Scientist: How does a nanobody grip a β-sheet where acidic and basic side chains alternate with a few hydrophobic ones? A charge that suits one residue may repel its neighbor. That is the problem posed by our target, a thioesterase domain-containing protein from Thermus.

The target sequence is: MSPFARWFQARVLRKEAGEAELLLEVREEFLQGQGLVHGGILAALLDSALGQAVESLGAKVVTAELSVSYLRPVREGVLLARGWVVHPGRHLLHAAGEALLEGKRVAFAKGVFYRVG

The starting nanobody is: EVQLVESGGGVVQPGGSLRLSCAASGSISSFRAMYWYRQAAGIERELIATISSTGNIYYVDSVKGRFTISRDNSENTMYLQMNSLRAEDTGLYYCAAWRRRGGRGELYWGQGTLVTVSS

Structure prediction before any mutation:
């Protein structure tokens, strides 16, 4: 487990068949100065969900691009994030994903992952 | 189109038990994850438990050890066994299910079943 993963503490609920679902409990240290979860935290969660979806196909990858749309503010609670592979290219893999709070989508993402292995 | 219908809610004394069911109008084998949420009066609904298609289960701390989620694909039903009920467990209990179709995620919701814990 990487140092970042130990600090971040997202739980992997599913990782197989080009899909992943992660769970993250919001902590006070994730909050920015207005008391909302920092957009970078949501981006990290989605990067992990999309990247692990890609990894579930047996690929070793690094993120080449991540685009996140933030739909609703987040203050507290339990976040779910899902990632799924859209296009499993030979060198570039495309994935999409979403984060939910209280059953409502709070962010959506797409990502491009470069195969390194 | 799949419909989800919760049942099993009711009035129970503290310390009591209830078993909730979430019956689907079609096969649940295609759902990657199924969930129980609850909503107490005046607050947003909260996730309390989830079960994945591969059998991985998560509970929030407030219900861990007291509630058990399960699913039965042959009966197209998910369950929530609730033991040692407390007043703070009072609320509407919703089931939800998620699957991917056509490259998109689809989230289905039930209508809710009311659980009241009072002496």
């Amino acid at each position: 487990m990487s140092p970042f993963a130990r600090w971040f503490q997202a739980r992997v609920l599913r990782k197989e068949a080009g899909e992943a679902e992660l769970l993250l409990e919001v902590r006070e240290e994730f909050l920015q100065g207005q008391g909302l979860v920092h957009g970078g935290i949501l981006a990290a969660l989605l990067d992990s969900a999309l990247g692990q979806a890609v990894e579930s196909l047996g690929a070793k990858v690094v993120t080449a691009e991540l685009s996140v749309s933030y739909l609703r503010p987040v203050r507290e609670g339990v976040l779910l994030a899902r990632g799924w592979v859209v296009h499993p290219g030979r060198h570039l893999l495309h994935a999409a994903g979403e984060a939910l709070l209280e059953g409502k989508r709070v962010a959506f993402a797409k990502g491009v992952f470069y195969r390194v292995g | 189109e799949v419909q989800l219908v919760e049942s099993g809610g009711g009035v129970v004394q503290p310390g009591g038990s209830l078993r909730l069911s979430c019956a689907a109008s079609g096969s649940i084998s295609s759902f990657r994850a199924m969930y129980w949420y609850r909503q107490a009066a005046g607050i947003e609904r909260e996730l309390i438990a989830t079960i994945s298609s591969t059998g991985n289960i998560y509970y929030v701390d407030s219900v861990k050890g007291r509630f058990t989620i399960s699913r039965d694909n042959s009966e197209n039903t998910m369950y929530l066994q609730m033991n040692s009920l407390r007043a703070e467990d009072t609320g509407l209990y919703y089931c939800a299910a998620w699957r991917r179709r056509g490259g998109r995620g689809e989230l289905y919701w039930g209508q809710g079943t009311l659980v009241t814990v009072s002496s």

Colleague: Both chains are numbered sequentially, with no antibody numbering scheme. All structures and binding changes here come from computation, not laboratory measurement. Each design is compared with the template, meaning the best design so far.

Scientist: Will G105S, in CDR3, let the binder engage the target more strongly?

Colleague: Yes, more strongly, by prediction. The binder's Gly105 has no consistent contact, whereas serine hydrogen-bonds to the target's Glu98. A small hydroxyl is a natural partner for a carboxylate, which may explain the gain, although contacts also shift elsewhere. This design becomes the template.

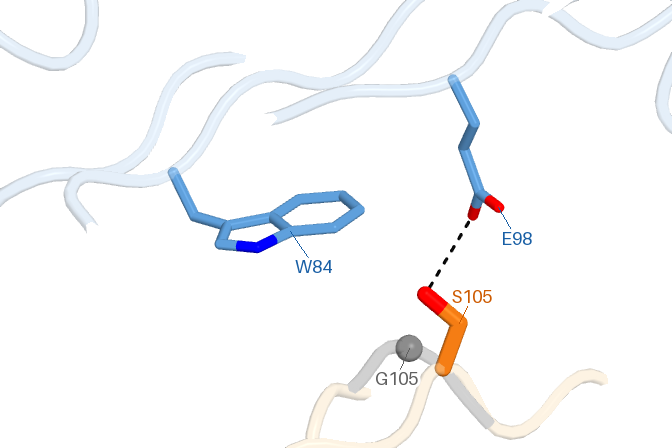
G105S beside target Trp84 and Glu98, with the old side chain gray, the new one orange and target residues blue. Only one of the repeated predictions is pictured each time, with dashes for its possible hydrogen bonds; the description keeps to bonds found in a majority of the models.

Scientist: In the model, does Y58A in CDR2 tighten or loosen the complex?

Colleague: It loosens the modelled complex greatly. The binder's Tyr58 lies against the target's Arg11, Leu23 and Glu25 and hydrogen-bonds to that glutamate. Alanine only grazes target Leu13. Other binder residues pick up contacts with the vacated patch, but apparently cannot replace the ring and its hydroxyl. Tyrosine stays.

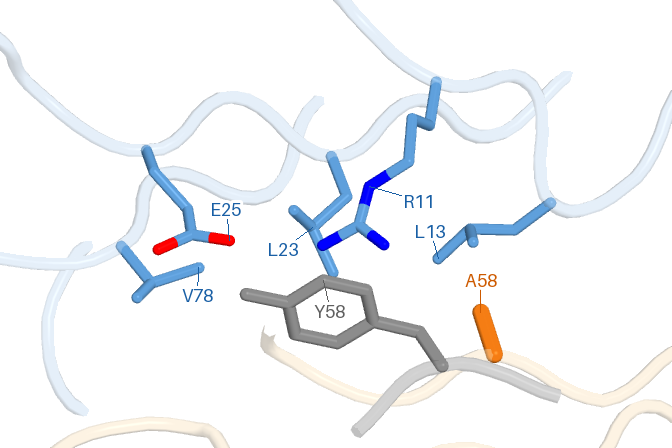
Y58A with target Arg11, Leu13, Leu23, Glu25 and Val78.

Scientist: Does R99L, in CDR3, retain, exceed or fall short of the template's binding?

Colleague: It is predicted to fall far short. The binder's Arg99 has no regular partner on the target, yet the leucine design cannot be placed reliably. The contacts don't explain this; arginine may support the loop's shape.

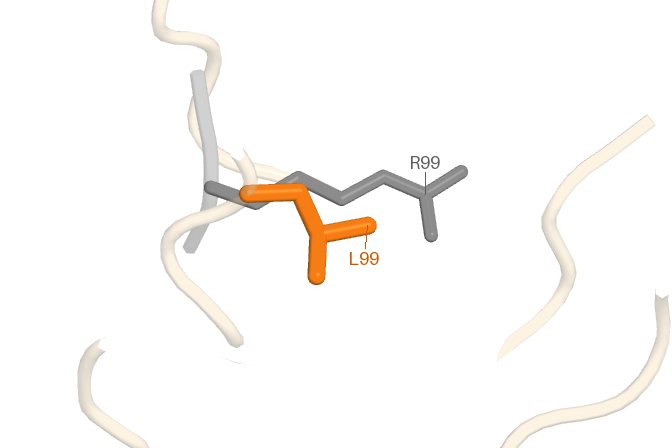
R99L, with no target residue near enough to draw.

Scientist: Will E106I, in the same loop, strengthen engagement?

Colleague: Yes, predicted binding is stronger. Neither side chain keeps a contact with the target, but the binder's Trp98 now touches and hydrogen-bonds to target Glu21, and its Ser52 meets target Leu13. The benefit seems indirect, perhaps through loop shape or the removal of a negative charge. Ile106 joins Ser105 in the template.

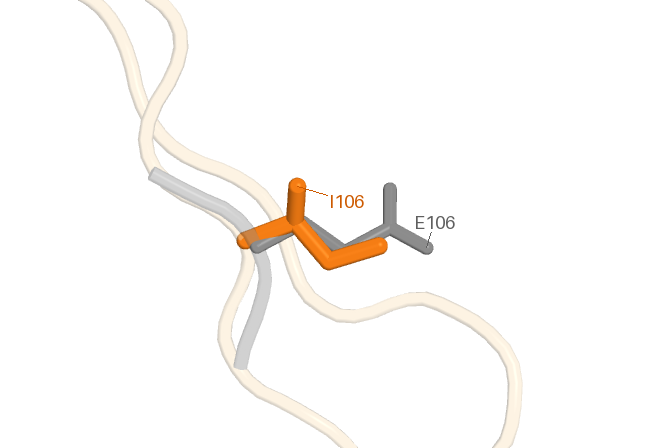
E106I, with no target residue close enough to show.

Scientist: Does Y58R tighten or loosen the complex?

Colleague: It loosens the computed complex severely. The binder's Tyr58 covers target Arg11, Leu23, Glu25 and Val78, while arginine leaves no dependable binding arrangement. It could in principle pair with Glu25, but it probably suffers from facing Arg11 and lacks a ring to cover the hydrophobic residues.

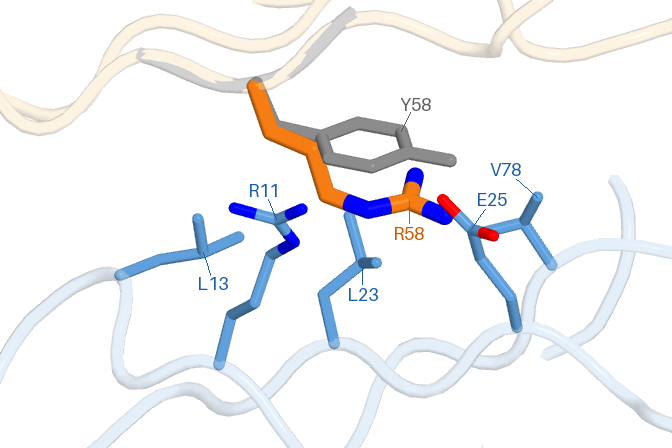
Y58R laid onto the template's pose, with target Arg11, Leu13, Leu23, Glu25 and Val78.

Scientist: How does N56M, in CDR2, compare with the template's binding?

Colleague: It falls short in the prediction. The binder's Asn56 rests on target Leu13 and hydrogen-bonds to its backbone. Methionine keeps the touch without the bond, and the binder's Thr54 loses its own bond to that backbone. A long, flexible side chain may fit poorly against this strand. Asparagine stays.

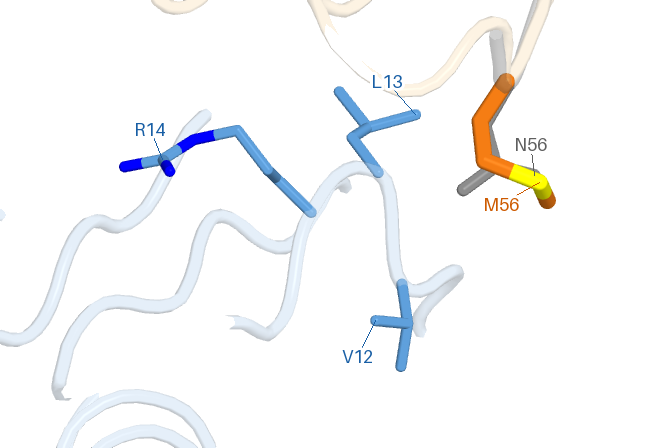
N56M beside target Val12, Leu13 and Arg14.

Scientist: Will N56V let the binder engage more strongly?

Colleague: No, about as strongly, in the model. Valine also touches target Leu13, and the same backbone bonds vanish as with methionine, so their loss alone cannot explain that result. Perhaps a compact side chain fits well enough to compensate. The template keeps Asn56.

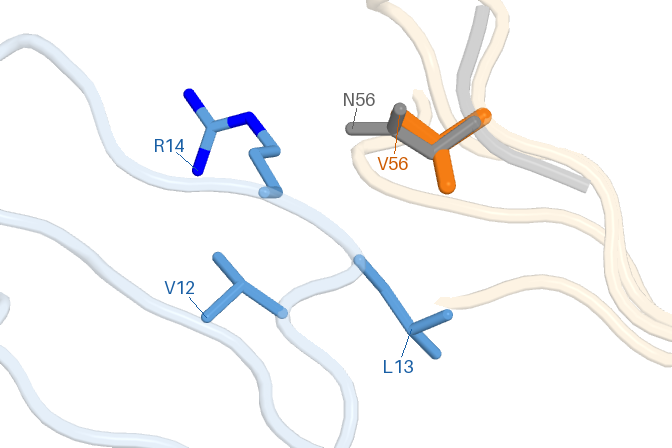
N56V beside target Val12, Leu13 and Arg14.

Scientist: In CDR1, does R32E make the complex tighter or looser?

Colleague: Much looser, by prediction. The binder's Arg32 forms a salt bridge with target Glu19 and lies against target Arg14 despite their like charges. With glutamate, the binder's placement becomes uncertain. Reversing the charge probably turns attraction to Glu19 into repulsion, which Arg14 does not offset.

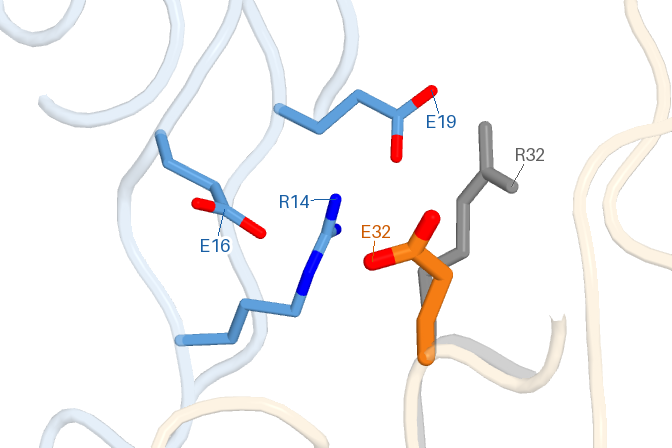
R32E laid onto the template's pose, with target Arg14, Glu16 and Glu19.

Scientist: Does W98E, in CDR3, retain, exceed or fall short of the template's binding?

Colleague: Its computed binding falls far short. The binder's Trp98 lies against target Glu21 and Arg82 and hydrogen-bonds to Glu21. The glutamate design yields no trustworthy contacts. Losing the broad indole ring is a likely cause, and an acid near Glu21 may add to it.

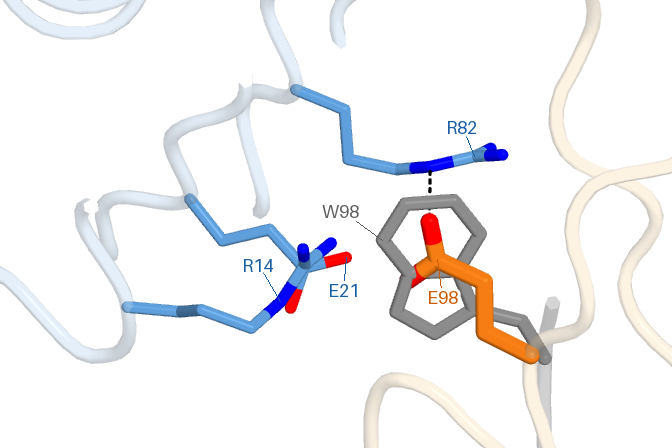
W98E with target Arg14, Glu21 and Arg82.

Scientist: Will T54H, in CDR2, give a stronger hold?

Colleague: No, a weaker one is predicted. The binder's Thr54 hydrogen-bonds to the backbone of target Leu13 and touches Glu16. Histidine reaches target Arg14, Lys15 and Glu16 and bonds to Glu16, but gives up the backbone bond. Contacts with mobile surface side chains may be worth less than a close fit to the strand.

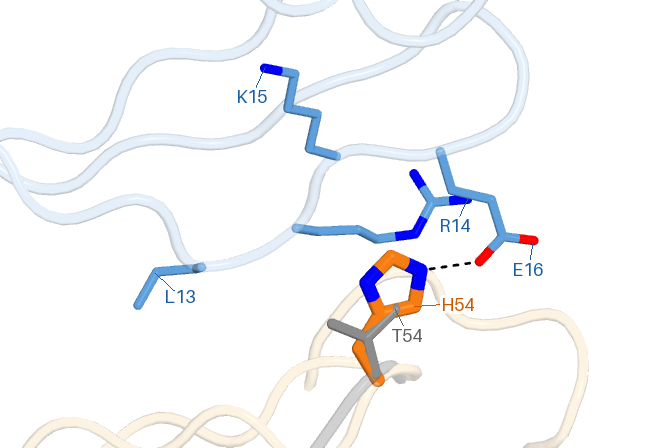
T54H with target Leu13, Arg14, Lys15 and Glu16.

Scientist: Does A33K, in CDR1, tighten or loosen the complex?

Colleague: It loosens the modelled complex sharply. The binder's Ala33 just brushes target Glu21. Lysine might seem a partner for that acid, but no convincing complex emerges. There is probably too little room for a long, charged side chain.

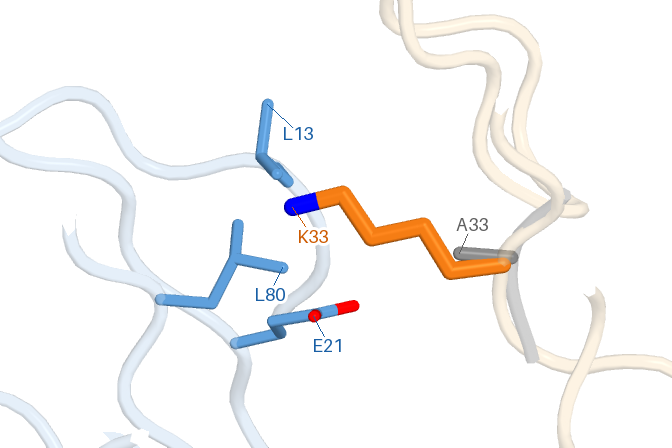
A33K laid onto the template's pose, with target Leu13, Glu21 and Leu80.

Scientist: Where does W98Q stand against the template?

Colleague: Far short of its predicted binding. Tryptophan's contacts with target Glu21 and Arg82 give way to an unresolved interface. Glutamine is neutral and can donate a hydrogen bond, so charge repulsion is unlikely to be the whole story at this position.

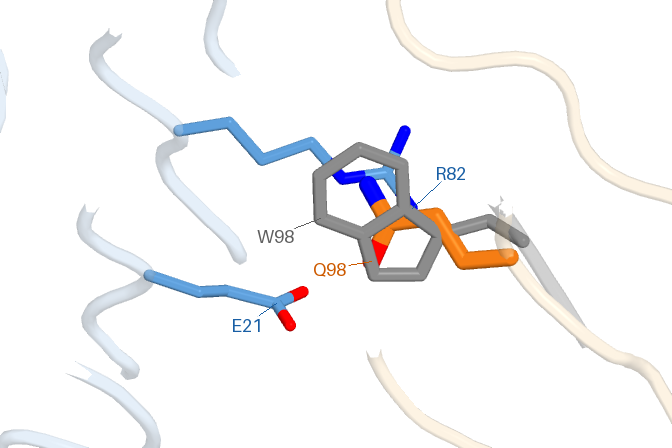
W98Q laid onto the template's pose, with target Glu21 and Arg82.

Scientist: Will S105D let the binder engage more strongly?

Colleague: No, far less strongly, in the computation. The binder's Ser105 hydrogen-bonds to target Glu98, whereas the aspartate design finds no settled position. Aspartate normally cannot donate that bond and would set one negative charge against another, a plausible reason for the loss. Serine stays.

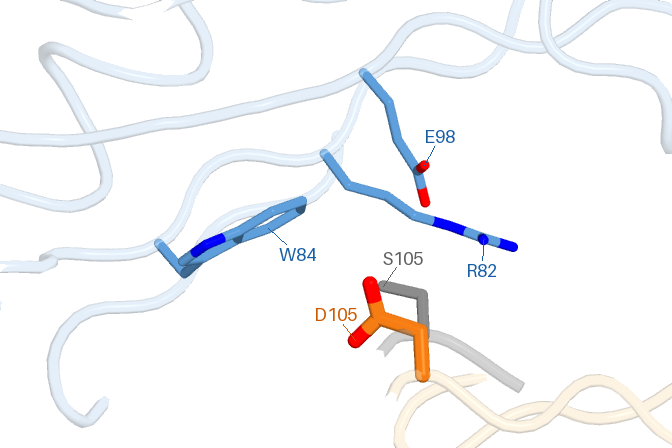
S105D laid onto the template's pose, with target Arg82, Trp84 and Glu98.

Scientist: Is the complex tighter or looser with W98L?

Colleague: It is expected to be much looser. Where tryptophan spans target Glu21 and Arg82, leucine leaves the binding geometry in doubt. Hydrophobicity alone seems insufficient, which points to the indole's size, flat face or polar nitrogen.

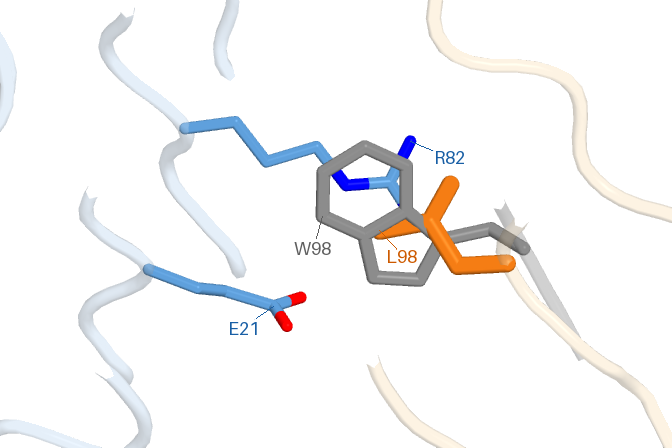
W98L laid onto the template's pose, with target Glu21 and Arg82.

Scientist: Does L107D, in CDR3, retain, exceed or fall short of the template's binding?

Colleague: It exceeds it in the prediction. The binder's Leu107 rests on the target's Gly103, while aspartate forms a salt bridge with target Arg82. That pairing apparently outweighs both the nearby negative charge of target Glu98 and the loss of the hydrogen bond from binder Trp98 to target Glu21. Asp107 is carried forward.

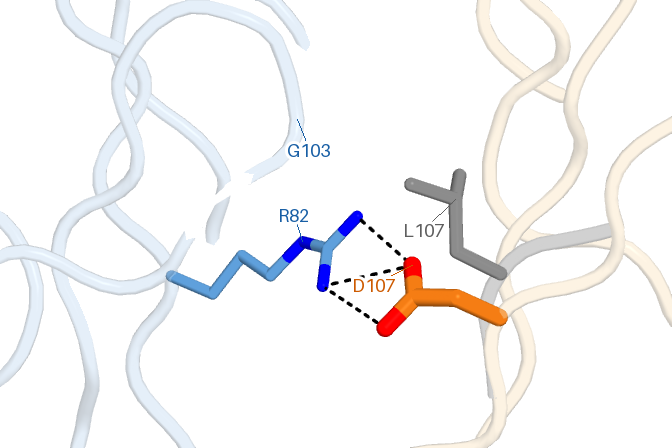
L107D with target Arg82 and Gly103.

Scientist: Will W98R strengthen engagement?

Colleague: No, modelled binding is far weaker. In this template the binder's Trp98 still lies against target Glu21 and Arg82, even without its hydrogen bond. Arginine gives no reliable fit. It may be repelled by Arg82, but the loss shared by all these replacements is the large aromatic surface.

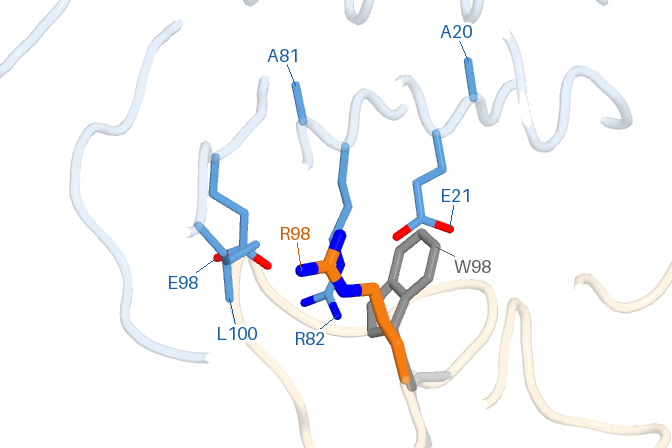
W98R laid onto the template's pose, with target residues including Glu21, Arg82, Glu98 and Leu100.

Scientist: Does Y35W, in CDR1, tighten or loosen the complex?

Colleague: It loosens the predicted complex greatly. The binder's Tyr35 hydrogen-bonds to target Glu21 and Arg82 and sits against Glu21 and Leu80. Tryptophan keeps only the Leu80 contact. Tyrosine's hydroxyl can both donate and accept, which probably suits this acid and base in a way the larger ring cannot.

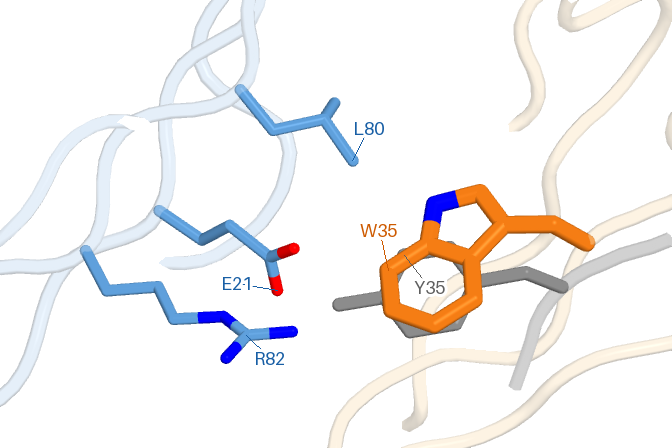
Y35W with target Glu21, Leu80 and Arg82.

Scientist: Which design ranks best overall?

Colleague: The one carrying G105S, E106I and L107D. Its predicted binding is far better than the start's, and its interface is modelled with confidence.

Its sequence is: EVQLVESGGGVVQPGGSLRLSCAASGSISSFRAMYWYRQAAGIERELIATISSTGNIYYVDSVKGRFTISRDNSENTMYLQMNSLRAEDTGLYYCAAWRRRGGRSIDYWGQGTLVTVSS

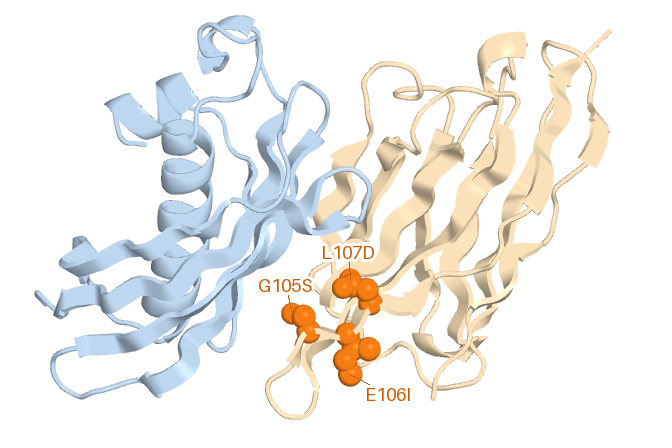
The whole final complex, with the target pale blue, the binder pale orange and side chains that differ from the start as orange spheres.

Scientist: So what does this target want from a binder?

Colleague: The predictions favor particular aromatic residues across the sheet. The binder's Tyr35 bonds to target Glu21 and Arg82, its Trp98 lies against that same pair, and its Tyr58 covers target Arg11, Leu23 and Glu25. Around them, the predictions favor matched polar partners: Arg32 for the target's Glu19, a small donor, Ser105, for its Glu98, and an acid, Asp107, for its Arg82.

Compact side chains fare best at binder positions 33, 54 and 56, with asparagine and valine about equal at 56. In CDR3, Arg99 and Ile106 are preferred even without steady target contacts. The predictions argue against replacing those aromatics, putting acids at binder positions 32 or 105, or adding bulk at 33 or along the strand around the target's Leu13.